User: What is the target, and where does the binder sit?

Reply: It is Cmr5, a type III-B CRISPR-associated protein from a Candidatus Bathyarchaeota archaeon. The binder, a nanobody, sits on a mostly helical surface mixing nonpolar and charged side chains. Structures and binding effects here, however believable, are computed rather than measured.

User: Here is the target: MSLKKMEKSGNSKFVDPRLLSNVFQHILSRRFADAERSIDELEVKIRERGYSEFASGFICALKGIVLMYRAGEQDTFISKLDLNNASMLKRYYREFLEHSKNKLHADYDCGYFSALAEFVHFALKNVDKKG

And the starting nanobody, our initial reference, numbered sequentially: QVQLVESGGGLVQSGDSLRLSCTASGRSIDYLFMGWYRQAPGKRRELVADIGHMVLREYADSVKGRFTISRDNTKDTVYLQMNSLKPEDTAVYYCNALDVDEDRNYWGKGTQVTVSS

The two are predicted to dock like this:
Amino acid sequence: MSLKKMEKSGNSKFVDPRLLSNVFQHILSRRFADAERSIDELEVKIRERGYSEFASGFICALKGIVLMYRAGEQDTFISKLDLNNASMLKRYYREFLEHSKNKLHADYDCGYFSALAEFVHFALKNVDKKG
Amino acid sequence: QVQLVESGGGLVQSGDSLRLSCTASGRSIDYLFMGWYRQAPGKRRELVADIGHMVLREYADSVKGRFTISRDNTKDTVYLQMNSLKPEDTAVYYCNALDVDEDRNYWGKGTQVTVSS
């Protein structure tokens, strides 16, 4: 189910925002076991609503974010997403949002980038609070 | 340039509902981090609700369960549905947009919400 279709069908809650916020908060607090459990709960609820390639990509991105931060000391994962660099995060947000709306992408990729955009938005709010 | 126009404020009784609207021009709200803030007399401006491009919603603890933020990208409009209003919700409500391409916040003029007991 594409993002646009979910919005037009009156299904404004693709995912419960509180569940998603919990996932991201757990990641930023380095509570990775809790983040993984929250992602599992989110995946169950999405499958109940009719699993789609968009949803599959969205969940894959969430799991990938946890993997990147669980690795911790791996330069490759963290160097691309510097959570303390607001300018870089804004640039990544633009790229991820553009990819998530690109009609030439498969629904899986649109879902993947949509989740990354949500994460970067969340991360930017944390930087703004610290600044 | 981004311009924000709020509407929907007014004087209501405790327990009533109001719906605020904020329409943006000059840029699609897809590229704006949008939210609602409020300022009561003698108090600091505070976040009421923030909205992500699709899923994320954040609310002040004082309004959780009563207020709902939403968006309609085809109208470049963000809404704040305020249910079960209380006198402590009395404030000027401001629409805010942070342009992700610039380090610049845009504010509307604000709309007054007054809740009598």

The binder's Val100, in CDR3, rests against target Tyr93 and Arg94. Would you keep Val100Ile or drop it?

Reply: Either way; predicted binding doesn't shift, so valine stays. Isoleucine touches Tyr93 and Lys90, apparently just trading one neighbour for another.

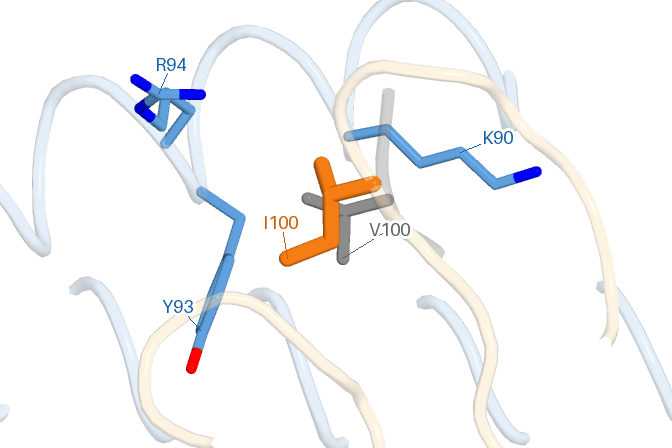
Val100Ile beside Lys90, Tyr93 and Arg94, with the old side chain gray, the new orange and target residues blue. In every panel, a dashed line is a polar contact in that particular model; the text goes by what most predictions agree on, which may be fewer bonds.

User: CDR2's Leu56 nestles among target Leu20, Ser21, Phe24, Glu118 and Phe122. Does Leu56Trp do anything to binding?

Reply: Yes, it is predicted to weaken it greatly. No reliable pose emerges, perhaps because tryptophan overfills the pocket.

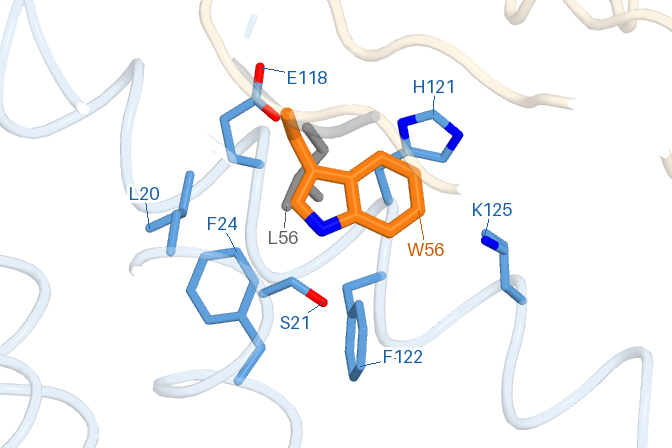
Leu56Trp among target Leu20, Phe24 and Phe122.

User: Binder Glu58 pairs with target Lys129, and Val100 touches Tyr93 and Arg94. True or false: with Glu58Asp and Val100Glu, the nanobody binds less well.

Reply: True, far less well in the prediction, with no dependable pose. Shortening one acid or placing another against Tyr93 could be responsible.

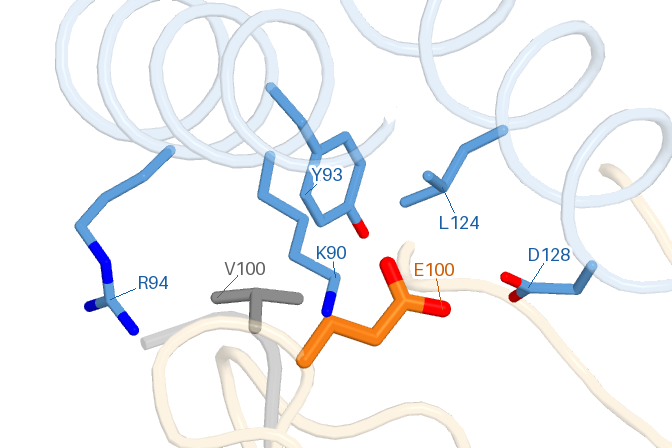
Val100Glu near target Lys90, Tyr93 and Arg94.

User: Glu102 in CDR3 has no lasting target contact. Is the Glu102Asp mutant a stronger binder?

Reply: No, it is expected to bind about as well, and the reference stands. Aspartate finds no steady partner either, which probably explains the indifference.

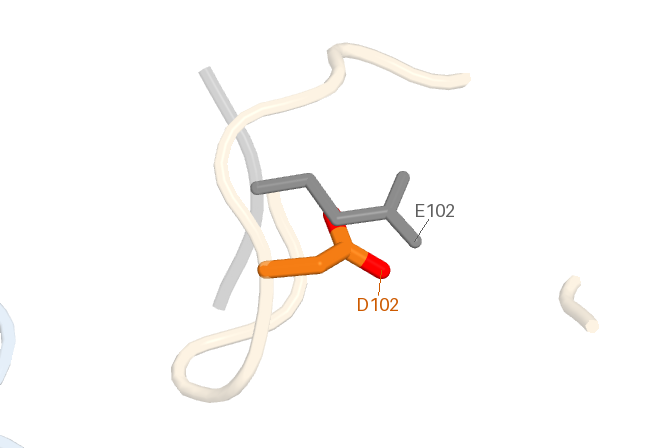
Glu102Asp, with no target residue close enough to draw.

User: CDR1's Phe33 lies against target Tyr93, His121 and Leu124, while CDR3's Asp103 pairs with Lys90. Would Phe33Ser with Asp103Gln compromise the hold?

Reply: Yes, severely, by prediction, leaving the pose uncertain. Losing the aromatic ring is a plausible cause, though the charge disappears at the same time.

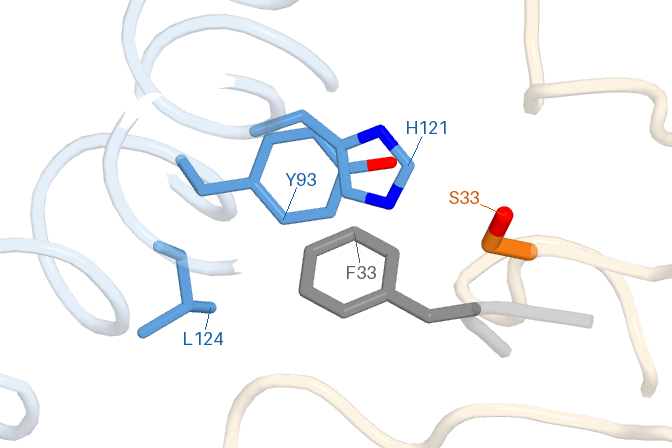
Phe33Ser facing target Tyr93, His121 and Leu124.

User: Binder Leu56 fills the pocket by target Leu20, Phe24 and Phe122. Could Leu56Arg cost some grip?

Reply: Yes, the modelled grip loosens sharply, without a trustworthy pose. Arginine would bury a charge among greasy side chains. Together with tryptophan, this suggests the pocket prefers something compact and nonpolar.

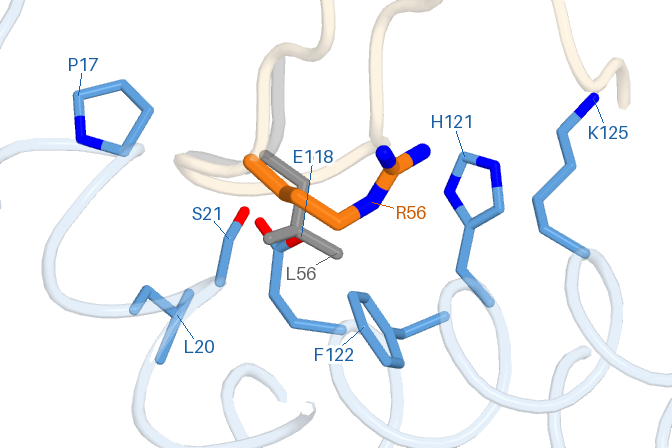
Leu56Arg laid onto the earlier pose, near target Leu20, Glu118 and Phe122.

User: Binder Arg57 touches target Pro17, and Leu98 has no steady contact. Would you keep Arg57Glu with Leu98Ala?

Reply: Keep both; predicted binding improves, making this the reference. Glu57 still touches Pro17 and adds a salt bridge to target Lys13, while Ala98 has no steady partner. Charge reversal beside a lysine is the likelier explanation, but neither mutation appears alone.

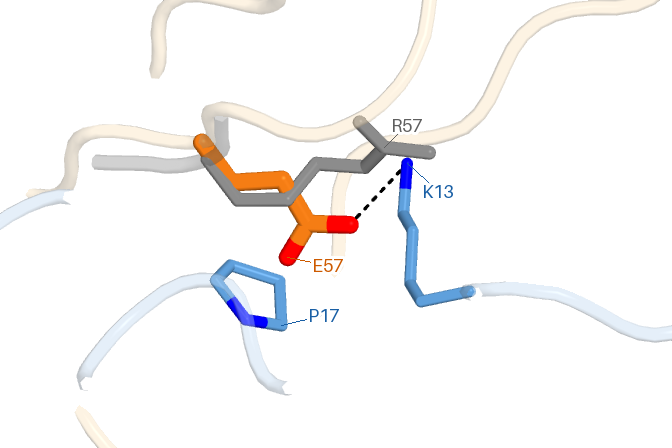
Arg57Glu beside target Lys13 and Pro17.

User: CDR2's Asp50 forms a salt bridge with target Lys125. Does Asp50Ser do anything to binding?

Reply: Yes, it weakens computed binding. Serine only grazes Lys125, and new packing elsewhere apparently cannot replace the charge pair.

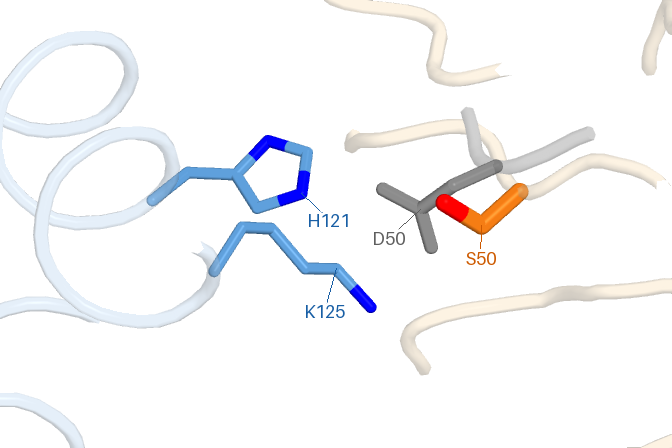
Asp50Ser near target His121 and Lys125.

User: Next to that Asp50 bridge, binder Ile51 just brushes target His121. True or false: with Asp50Asn and Ile51Val, binding falls below the reference.

Reply: True, it is predicted to bind less well. Asn50 hardly reaches Lys125, Val51 remains marginal, and binder Asp30 loses its bridge to target Lys101. Given the serine result, the missing charge at 50 is the likely culprit.

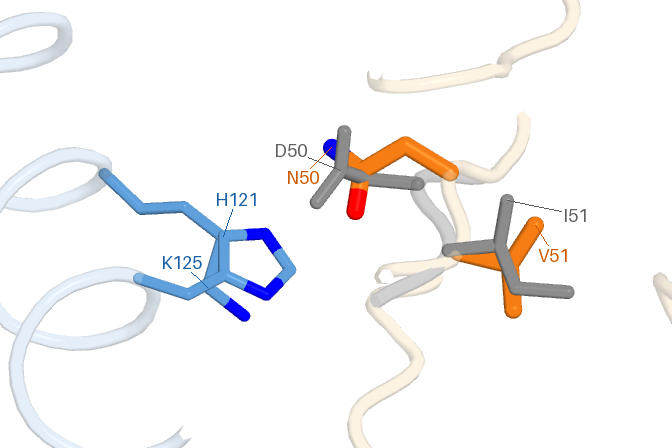
Asp50Asn and Ile51Val near target His121 and Lys125.

User: CDR1's Tyr31 contacts target Arg94, Leu97 and Glu98, hydrogen-bonding to the glutamate. Is the Tyr31Lys mutant a stronger binder?

Reply: No, it is modelled as far weaker, with no convincing pose. Lysine might have paired with Glu98, but losing the ring and bringing positive charge near Arg94 probably matter more.

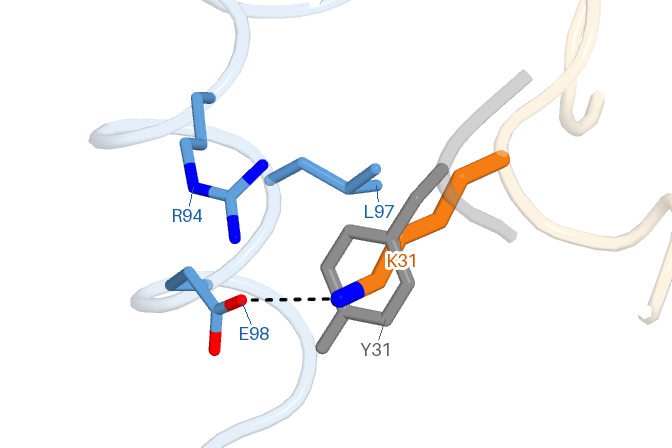
Tyr31Lys beside target Arg94, Leu97 and Glu98.

User: Binder Ala98 makes no consistent contact. Would Ala98Asp compromise the hold?

Reply: Unlikely; the predicted hold tightens, and this becomes the reference. Asp98 bridges to target Lys90 as binder Asp103 lets go of it, and Phe33 now touches that lysine too. The better-placed acid seems to outweigh having target Asp128 nearby.

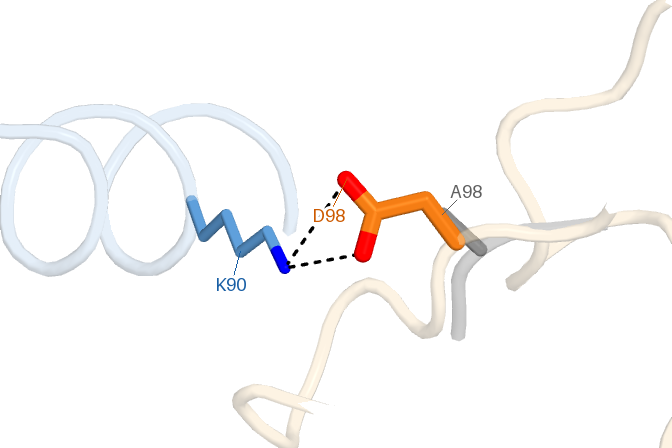
Ala98Asp beside target Lys90.

User: CDR2's Glu58 now bridges to target Lys125 and Lys129. Could Glu58Met cost some grip?

Reply: No, the computed grip tightens greatly, so this is the new reference. Met58 lies against target Phe122, Lys125 and Asn126. Binder Asp50 exchanges its Lys125 bridge for a hydrogen bond to His121. Nonpolar packing here appears to be worth more than the surrendered charge pairs.

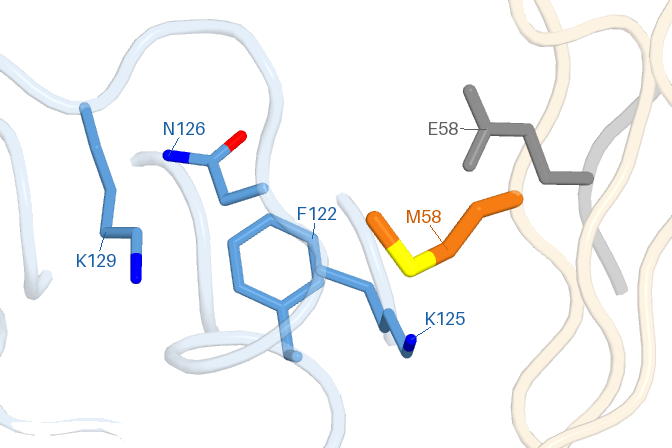
Glu58Met among target Phe122, Lys125, Asn126 and Lys129.

User: Binder Phe33 is surrounded by target Lys90, Tyr93, His121, Leu124 and Lys125. Would you keep Phe33Tyr or drop it?

Reply: Drop it; predicted binding suffers badly, and no credible pose remains. The spot may have neither room nor a partner for the added hydroxyl.

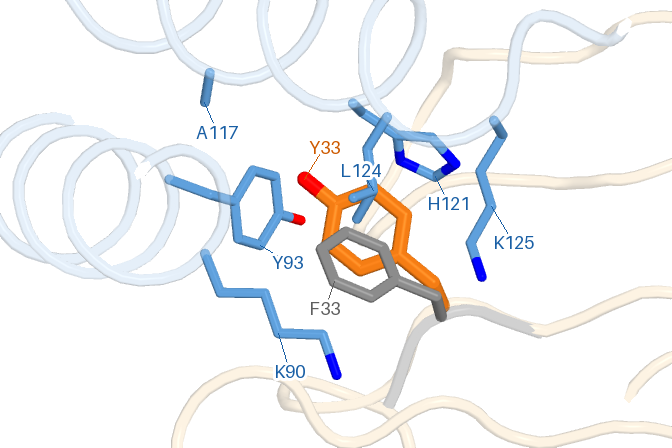
Phe33Tyr laid onto the earlier pose, among target Tyr93, His121 and Leu124.

User: Binder Gly52 skims target Glu118 and His121, while Asp98 now bridges to Lys90 and Lys125. Do Gly52Ala and Asp98Asn together affect binding?

Reply: Yes, they weaken it in the model. Ala52 presses against His121, and Asn98 manages only a hydrogen bond to Lys90, although Asp50 regains its Lys125 bridge. Lost charge may explain the decline, but so may crowding by alanine.

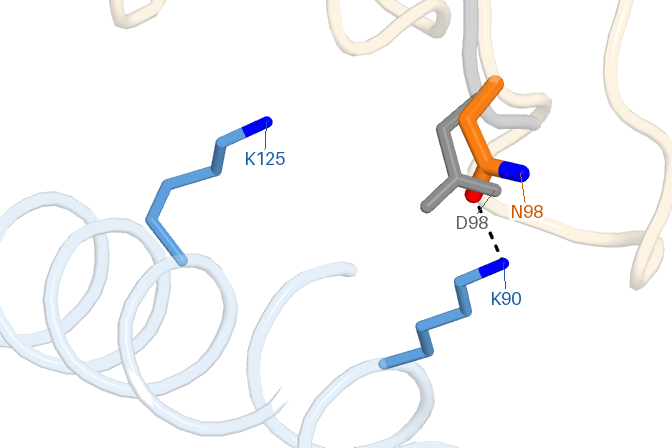
Asp98Asn near target Lys90 and Lys125.

User: Binder Tyr31 rests on target Arg94 and Leu97, and Ile51 scarcely meets His121. True or false: with Tyr31Leu and Ile51Gln, the nanobody binds less well.

Reply: True, predicted binding drops. The pose shifts, Leu31 only grazes target Lys101, Gln51 makes little contact, and Asp30 loses its salt bridge. As with lysine, the missing ring at 31 may matter, though Gln51 could contribute.

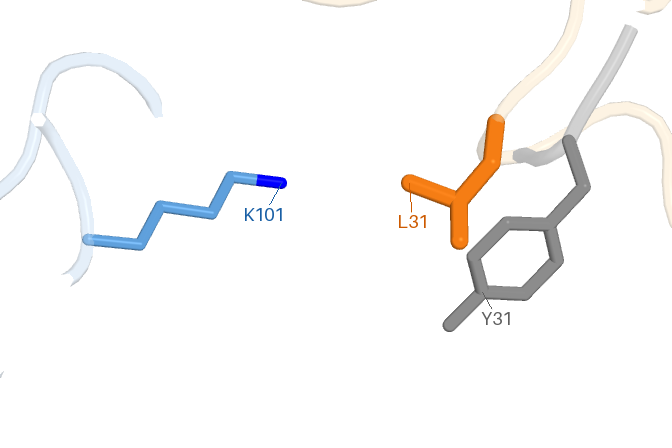
Tyr31Leu near target Lys101, with the old binder laid onto the new pose.

User: CDR1's Asp30 pairs with target Lys101. Is the Asp30Tyr mutant a stronger binder?

Reply: No, it is predicted to be much weaker. Tyrosine lies against Leu97 and Lys101, but that packing seems a poor substitute for the salt bridge.

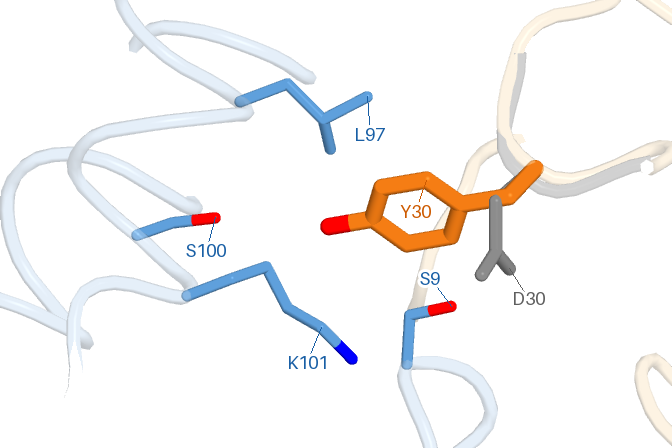
Asp30Tyr near target Leu97, Ser100 and Lys101.

User: Which design comes out best?

Reply: The one carrying Arg57Glu, Glu58Met and Leu98Asp, the last reached through alanine. It is predicted to bind far better than the start, with a confidently modelled interface.

Its sequence is: QVQLVESGGGLVQSGDSLRLSCTASGRSIDYLFMGWYRQAPGKRRELVADIGHMVLEMYADSVKGRFTISRDNTKDTVYLQMNSLKPEDTAVYYCNADDVDEDRNYWGKGTQVTVSS

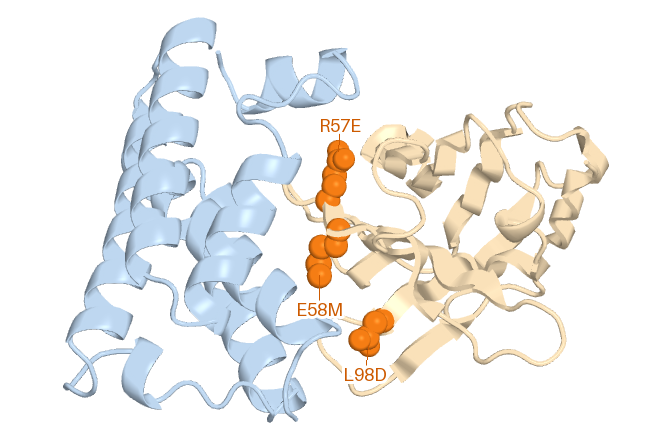
The final complex, with the target pale blue, the binder pale orange and side chains differing from the start as orange spheres.

User: So what does this target want from a binder?

Reply: The predictions favor a closely fitted nonpolar core ringed by acids. In the binder's core, that means Leu56 in the pocket by target Leu20, Phe24 and Phe122, Phe33 against Tyr93, His121 and Leu124, and Tyr31 over Arg94 and Leu97. Methionine suits position 58, beside Phe122. The CDR2 backbone at 54 to 56 also hydrogen-bonds to target Glu118.

Around the core, they favor Asp30 facing target Lys101, Asp98 between Lys90 and Lys125, and probably Glu57 by Lys13. Aspartate is also preferred at 50, though its replacements predate Met58 and its change of partner. Positions 100 and 102 tolerate conservative swaps.

They argue against bulk or positive charge at 56, even an extra hydroxyl at 33, lysine at 31, and removing the acids at 30 and 50. Not every salt bridge deserves protecting, however: at 58, the predictions prefer nonpolar packing.